Swapping residues in a minibinder against an Actinomyces I36 protein

The target is a peptidase inhibitor family I36 protein from Actinomyces.

Target sequence: MSTTLIPRLTSLTSIVLLTVGALSAPAAAAQTQSAQPVEQNGVCEYGEICLYYGSDATGSLSDFSSDHGIDDYGDSPTDCYKFISPGAGQGQCIKNNAESLVDNSDLDVSMHTSGPAEGHTYMTQLFGMTSSYPSYPQNFDDYLKNYNGSHIVFKGI

Starting binder sequence: MDEVDEKLLKIAEKLNESIQELSEISKENPELKDEIKEIKRKILSIIADIAIILLGRNPEAYKKLKENLKDVFV

Backbone model:
Amino acid sequence: MSTTLIPRLTSLTSIVLLTVGALSAPAAAAQTQSAQPVEQNGVCEYGEICLYYGSDATGSLSDFSSDHGIDDYGDSPTDCYKFISPGAGQGQCIKNNAESLVDNSDLDVSMHTSGPAEGHTYMTQLFGMTSSYPSYPQNFDDYLKNYNGSHIVFKGI
Amino acid sequence: MDEVDEKLLKIAEKLNESIQELSEISKENPELKDEIKEIKRKILSIIADIAIILLGRNPEAYKKLKENLKDVFV
């Protein structure tokens, strides 16, 4: 077949030009290794406290460093912490909208209600890291479920 | 800061002193370590309740609570 003379031209034109330019590795490498937890990246890493939209750590999450607390998650869609990971609740403000957490830190965390403005009093629930990593999900009590406003991180006691 | 805020701060400071005393008891009595840790965690929950009340009343009083109890708060 005279058309087999074209196989050299076809393989030269199709293979080399397209594959070399597409293999720029820097973008992929930039995401693969973090020696430090990266808060607000939608991954519940070691050293983080992670709030989940649903019970039993289901749905979207928002991840926080354990080196600080949050005094107010925020009510405004332009000024609030949000659920970041894929899943139910993604992109919504987390305030009054979370049902569970995972404490992947070595520290105790108290979760607090938003306050009395919605008929709820100021109340807390204390959480600690389990003995394993990743830690097991911990559900909010009924008075705190979907009424979460803030959290405090405590030093080791 | 008003008188209520000052009283709540003082109560929180006394609770922190109790945590420190419990820590000394735990050091001297290792067999009680886990039980004392749970007692300290209950006291921390009360301090957290005071902290959130102050945050709602007067953010400057809340900041002062965190400064005064920096051995407890991250």

Every structure and outcome here is a computed prediction, with no laboratory measurement behind it.

Problem: The first trial makes the swaps A48N+V74Y. A48, in the binder's second helix, rests on target F154. V74, at the end of the binder's tail, touches target D67, V153, F154 and K155 and shares a backbone hydrogen bond with V153. How does the variant compare with the starting design?

Solution: It is far less likely to bind, by the model, and the starting design remains the current lead. No reliable bound arrangement emerges. Either larger side chain might crowd the area around target F154, but their effects cannot be separated.

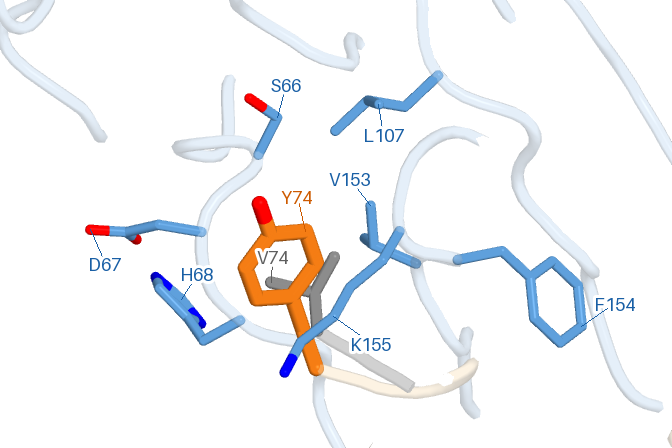
V74Y near target D67, V153, F154 and K155, with the old side chain in gray, the new one in orange and target residues in blue. Dashes in these pictures mark polar contacts in a single prediction; a bond that most other predictions lack is treated as absent in the text.

Problem: Binder K40, in the second helix, lies against target I157 and hydrogen-bonds to its backbone. What does K40L do?

Solution: The swap is predicted to be neutral and is not kept. Leucine gives up the hydrogen bond but still touches I157, which suggests that nonpolar contact serves about as well here.

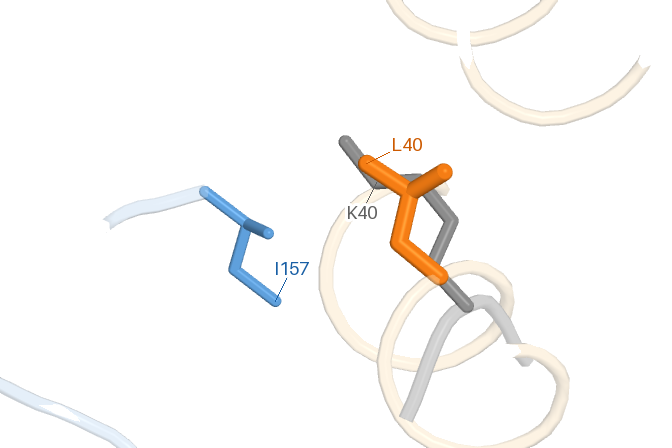
K40L beside target I157.

Problem: In the binder's second helix, R41 forms a salt bridge with target D108 and touches L126 and I157, while D49 hydrogen-bonds to target T124. What follows from R41V+D49Y?

Solution: Predicted affinity is lower, so the current lead stands. V41 reaches only target L126, and Y49 leans on T124 without a hydrogen bond. Either lost polar interaction could contribute to the drop.

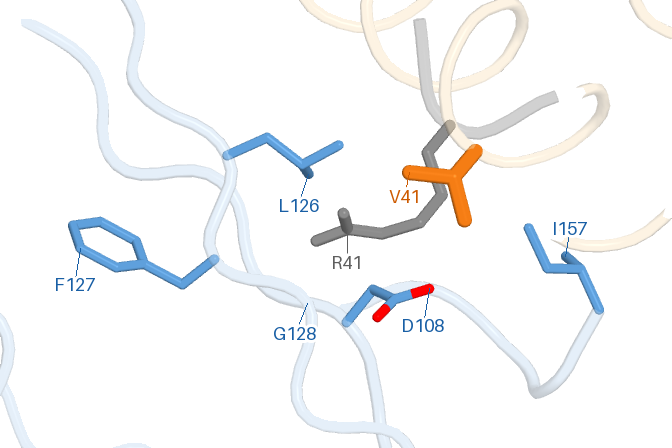
R41V with target D108, L126 and I157.

Problem: Binder L55, in the second helix, grazes target D71. Binder Y62, in the third, lies against that aspartate and hydrogen-bonds to it. How does L55I+Y62R fare?

Solution: It scores below the current lead. I55 has no lasting contact with the target. R62 makes a salt bridge to target D71 while binder K66 loses its own, so the arginine may merely replace an existing charge pair. Neither swap can be blamed alone.

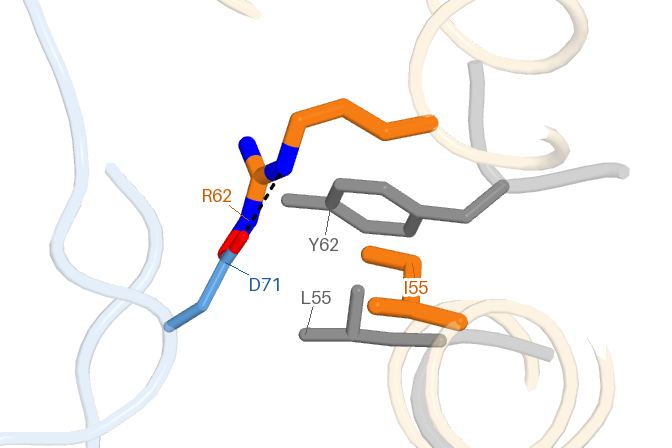
L55I+Y62R near target D71, with the old binder laid onto the new pose.

Problem: Binder I53, in the second helix, sits against the ring of target Y122. What is the effect of I53M?

Solution: Predicted affinity is about the same, and isoleucine stays. The more flexible methionine makes no consistent target contact, so this particular touch on Y122 probably contributes little.

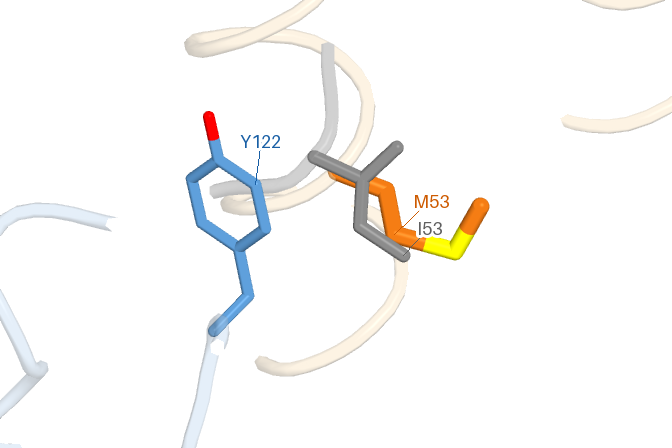
I53M beside target Y122.

Problem: Binder R41 pairs with the charge of target D108 and touches L126 and I157. One helical turn along, binder S45 only brushes target T124. What happens with R41Y+S45K?

Solution: The variant is a better predicted binder and becomes the current lead, carrying both swaps forward. Y41 hydrogen-bonds to target D108 and lies against it and I157. K45 rests on target T124, and binder L44 gains contact with target L126. Tyrosine may stand in for the salt bridge while lysine's long chain adds packing, but the credit belongs to the pair.

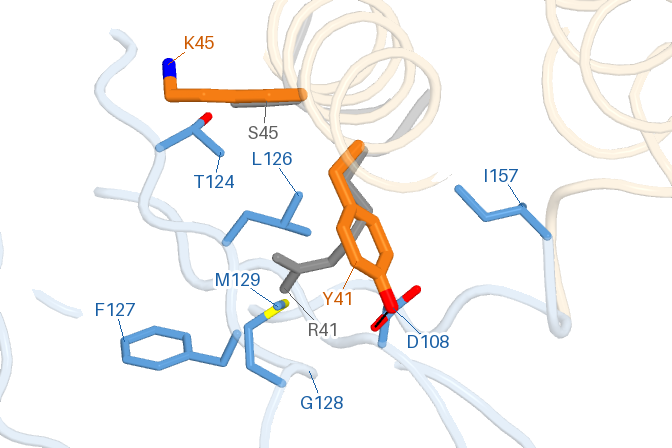
R41Y+S45K with target D108, T124, L126 and I157.

Problem: Binder D49 hydrogen-bonds to target T124. In the binder's tail, V72 touches target F154 and makes a backbone hydrogen bond with K155. Where does D49N+V72Q land?

Solution: It scores far below the current lead. N49 keeps the hydrogen bond and packs against T124, while Q72 keeps the backbone bond but leaves F154. Losing nonpolar contact with that ring is a plausible cause, though removing the charge at position 49 may matter too.

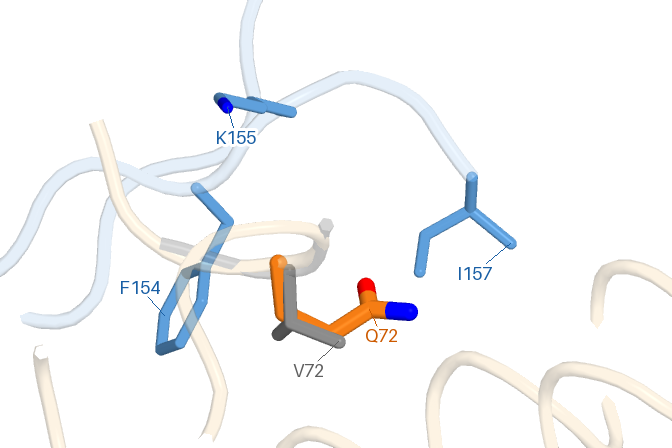
V72Q with target F154, K155 and I157.

Problem: What if D49P alone replaces the binder aspartate that hydrogen-bonds to target T124?

Solution: The swap is predicted to be strongly deleterious. Proline hardly reaches T124. Binder K45 shifts from target T124 to L126, binder L44 loses L126, and binder L55 loses its contact with target D71. Proline lacks the backbone amide hydrogen that a helix relies on, so distortion of the second helix could explain these scattered changes.

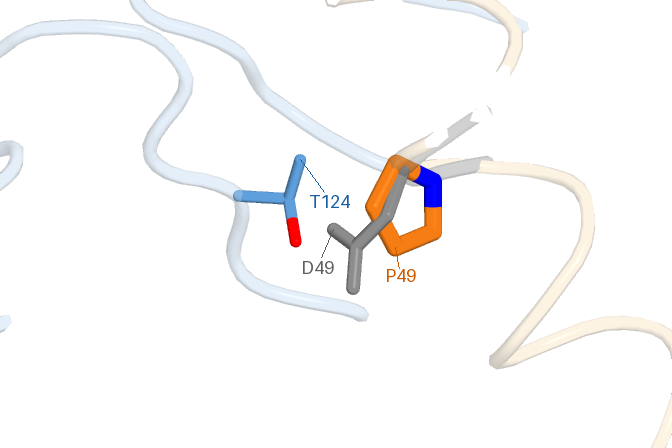
D49P beside target T124.

Problem: The binder's own D71, in its tail, skims target K155. Binder V74 sits among target D67, V153, F154 and K155. What comes of D71W+V74N?

Solution: Predicted affinity is much lower. W71 still only skims K155. N74 keeps the backbone bond to target V153 and adds a hydrogen bond to the backbone of S66, but loses F154. A polar amide may suit this partly nonpolar site poorly, although the tryptophan could share the blame.

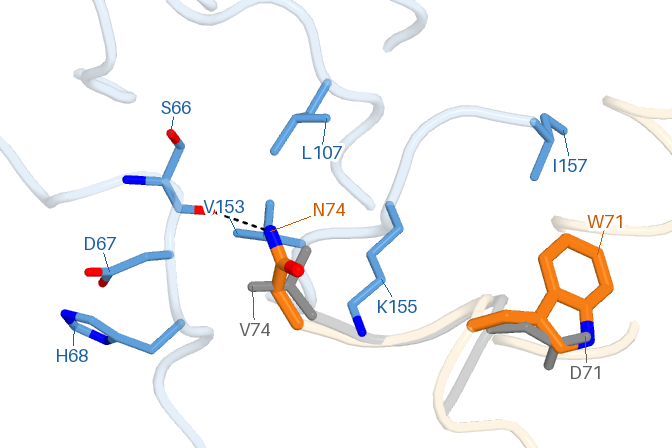
D71W+V74N with target S66, D67, V153 and K155.

Problem: Binder I52, in the second helix, presses on target H112 and Y122. How does the model judge I52V?

Solution: The variant is a poorer predicted binder. Valine, one carbon smaller, keeps H112 but not Y122, and binder K45 trades its packing on target T124 for a hydrogen bond. These contact changes do not clearly explain the drop.

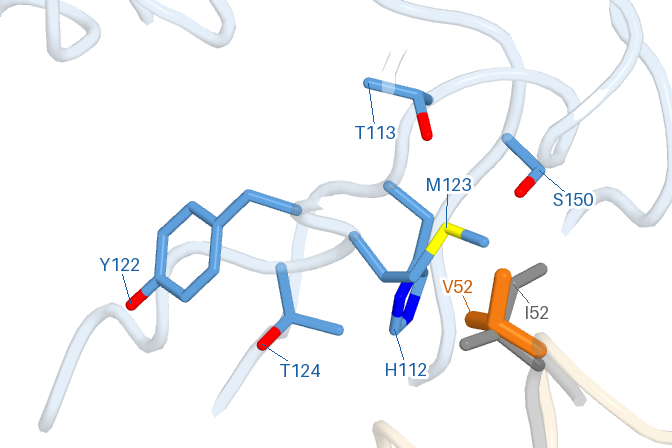
I52V with target H112, Y122 and T124.

Problem: Binder D49 still hydrogen-bonds to target T124 in the current lead. What does D49Y do by itself?

Solution: It makes the design less likely to bind, by the model. The ring lies against target M123 and T124 without the hydrogen bond, and binder K45 loses its contact with T124. Added bulk seems a poor substitute for aspartate's short polar link, which may also account for part of the R41V+D49Y result.

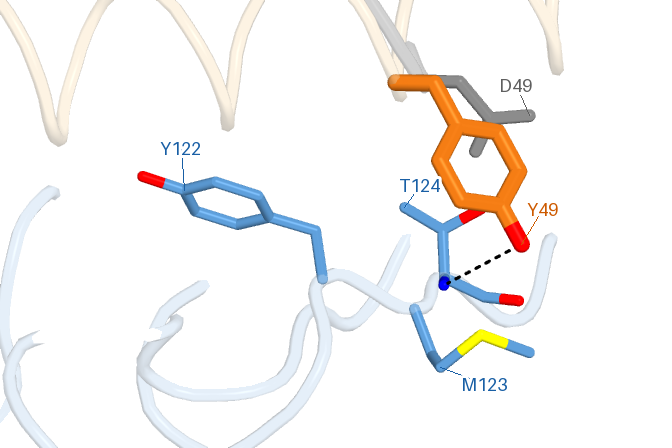
D49Y with target Y122, M123 and T124.

Problem: Binder K45 rests on target T124, and binder V72 touches target F154 while pairing backbones with K155. What is predicted for K45H+V72W?

Solution: The pair scores far below the current lead. H45 contacts target L126 instead, and W72 keeps the backbone bond but loses F154. Binder L44 and L55 also lose target L126 and D71, respectively. Tryptophan may be too large for valine's place, but this trial does not isolate it.

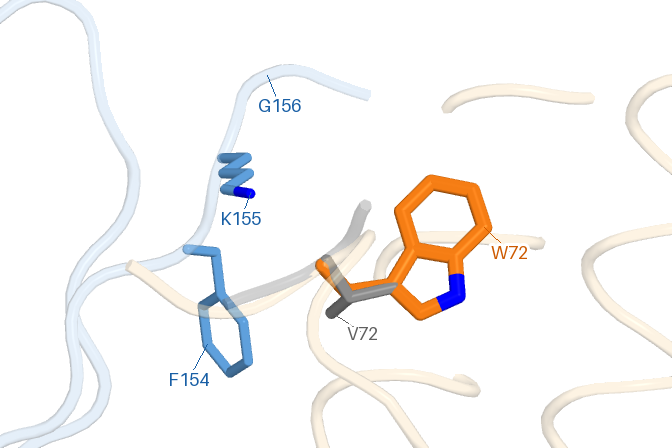
V72W with target F154, K155 and G156.

Problem: D49Q+V72Y changes the binder's hydrogen-bond partner for target T124 and the tail valine that meets target F154 and K155. How does the design respond?

Solution: By the model, it is much less likely to bind. The binder cannot be placed with confidence, so no new contacts can be described. A poor fit of the longer glutamine, the bulkier tyrosine or both is possible.

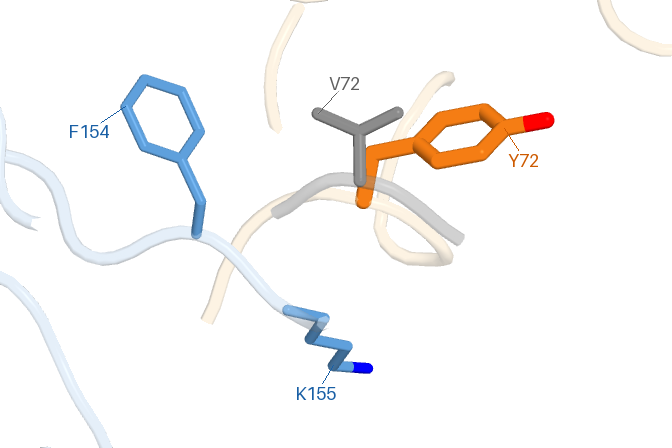
V72Y with target F154 and K155.

Problem: In the current lead, binder L55 lies against target D71, and binder V72 against target F154. What does L55I+V72G bring?

Solution: The combination is predicted to be highly deleterious, and it yields no trustworthy structure of the complex. Glycine offers F154 no side chain and may loosen the tail. L55I also appeared in an earlier pair that scored lower, so its share remains unknown.

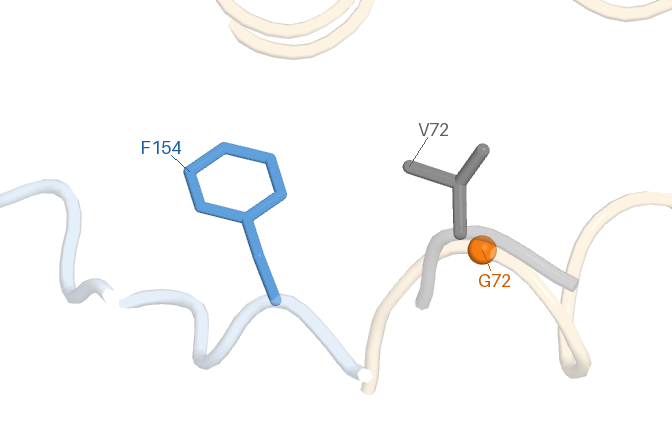
V72G beside target F154.

Problem: D49E keeps the charge of the binder residue that hydrogen-bonds to target T124 and lengthens it by one carbon. What is the result?

Solution: Predicted affinity is lower. E49 touches T124 but makes no hydrogen bond, and binder I53 loses target Y122. Negative charge alone appears insufficient, and aspartate's shorter reach probably places the carboxylate better.

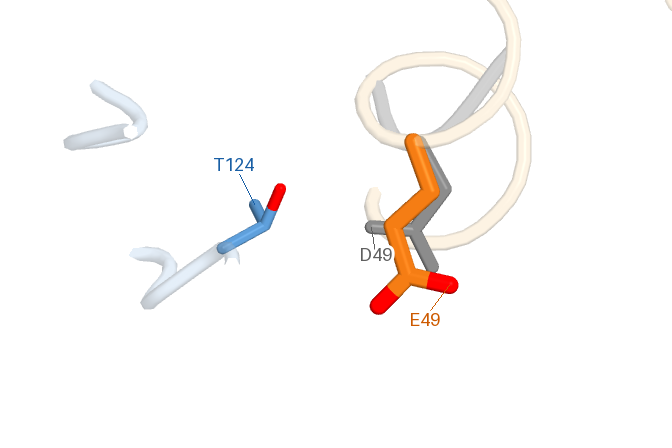
D49E beside target T124.

Problem: Binder V74 contacts target D67, V153, F154 and K155, with a backbone bond to V153. How does V74L compare?

Solution: It is a far poorer predicted binder. Leucine keeps all those contacts, yet on the second helix binder L44 loses target L126, K45 loses T124, and A48 loses F154. Accommodating the longer side chain may shift the binder enough to loosen the helix's fit.

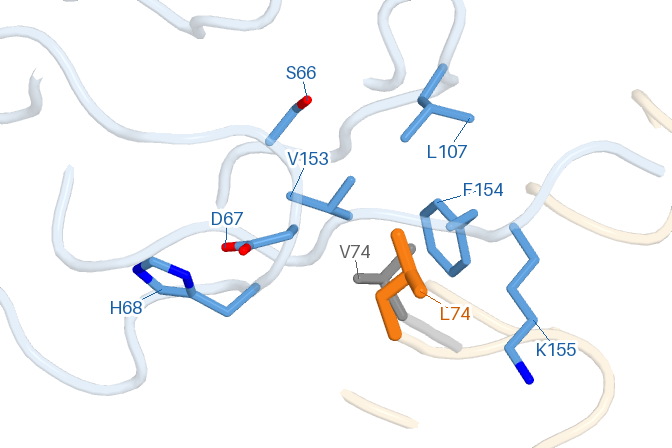
V74L with target D67, V153, F154 and K155.

Problem: I52G removes the binder side chain that lies on target H112 and Y122. What does the model make of it?

Solution: Predicted affinity is much higher, and the variant becomes the current lead. G52 only grazes target H112, Y122 and I152. Binder K45 gains contact with target L126, and binder Y62 gives up its hydrogen bond to target D71 and packs against I152. Since valine scored lower here, smaller is not steadily better. Perhaps removing the branched side chain entirely lets the helices settle in a way that trimming it does not.

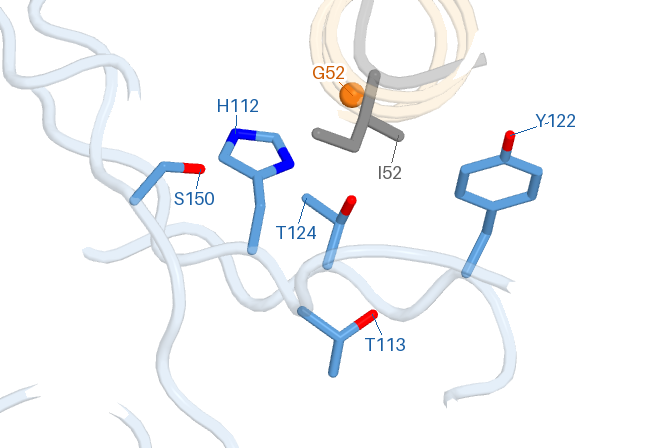
I52G with target H112, Y122 and S150.

The best design overall carries R41Y+S45K+I52G. It scores far above the starting design, and its interface is predicted with confidence.

Final binder sequence: MDEVDEKLLKIAEKLNESIQELSEISKENPELKDEIKEIKYKILKIIADIAGILLGRNPEAYKKLKENLKDVFV

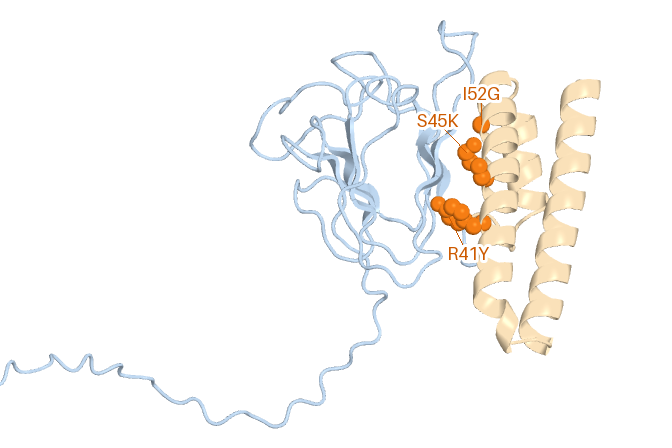
The whole final complex, with the target in pale blue, the binder in pale orange and side chains that differ from the start as orange spheres.

The predictions favor a binder whose tail runs along target V153 to K155, held by backbone hydrogen bonds from binder K70, V72 and V74. Nonpolar binder residues L44, A48, V72, F73 and V74 gather around target F154. Valine is preferred at both 72 and 74: every variant replacing either scores far lower, although only V74L tests such a swap alone.

On the binder's second helix, the predictions favor aspartate at 49 for its hydrogen bond to target T124, and glycine at 52, facing target H112 and Y122. Y41 and K45 are favored as a pair, with the ring against target D108 and the long lysine chain across T124 and L126. In the final design, binder L55 rests on target D71 and binder Y62 on target I152. Positions 40 and 53 appear more tolerant, accepting leucine and methionine, respectively, with little predicted change.

The swaps to avoid, by the model, are proline, tyrosine or glutamate at binder position 49, valine at 52 and leucine at 74. The paired trials also argue, less directly, against L55I+Y62R, against polar or aromatic replacements for either tail valine, and against glycine at 72.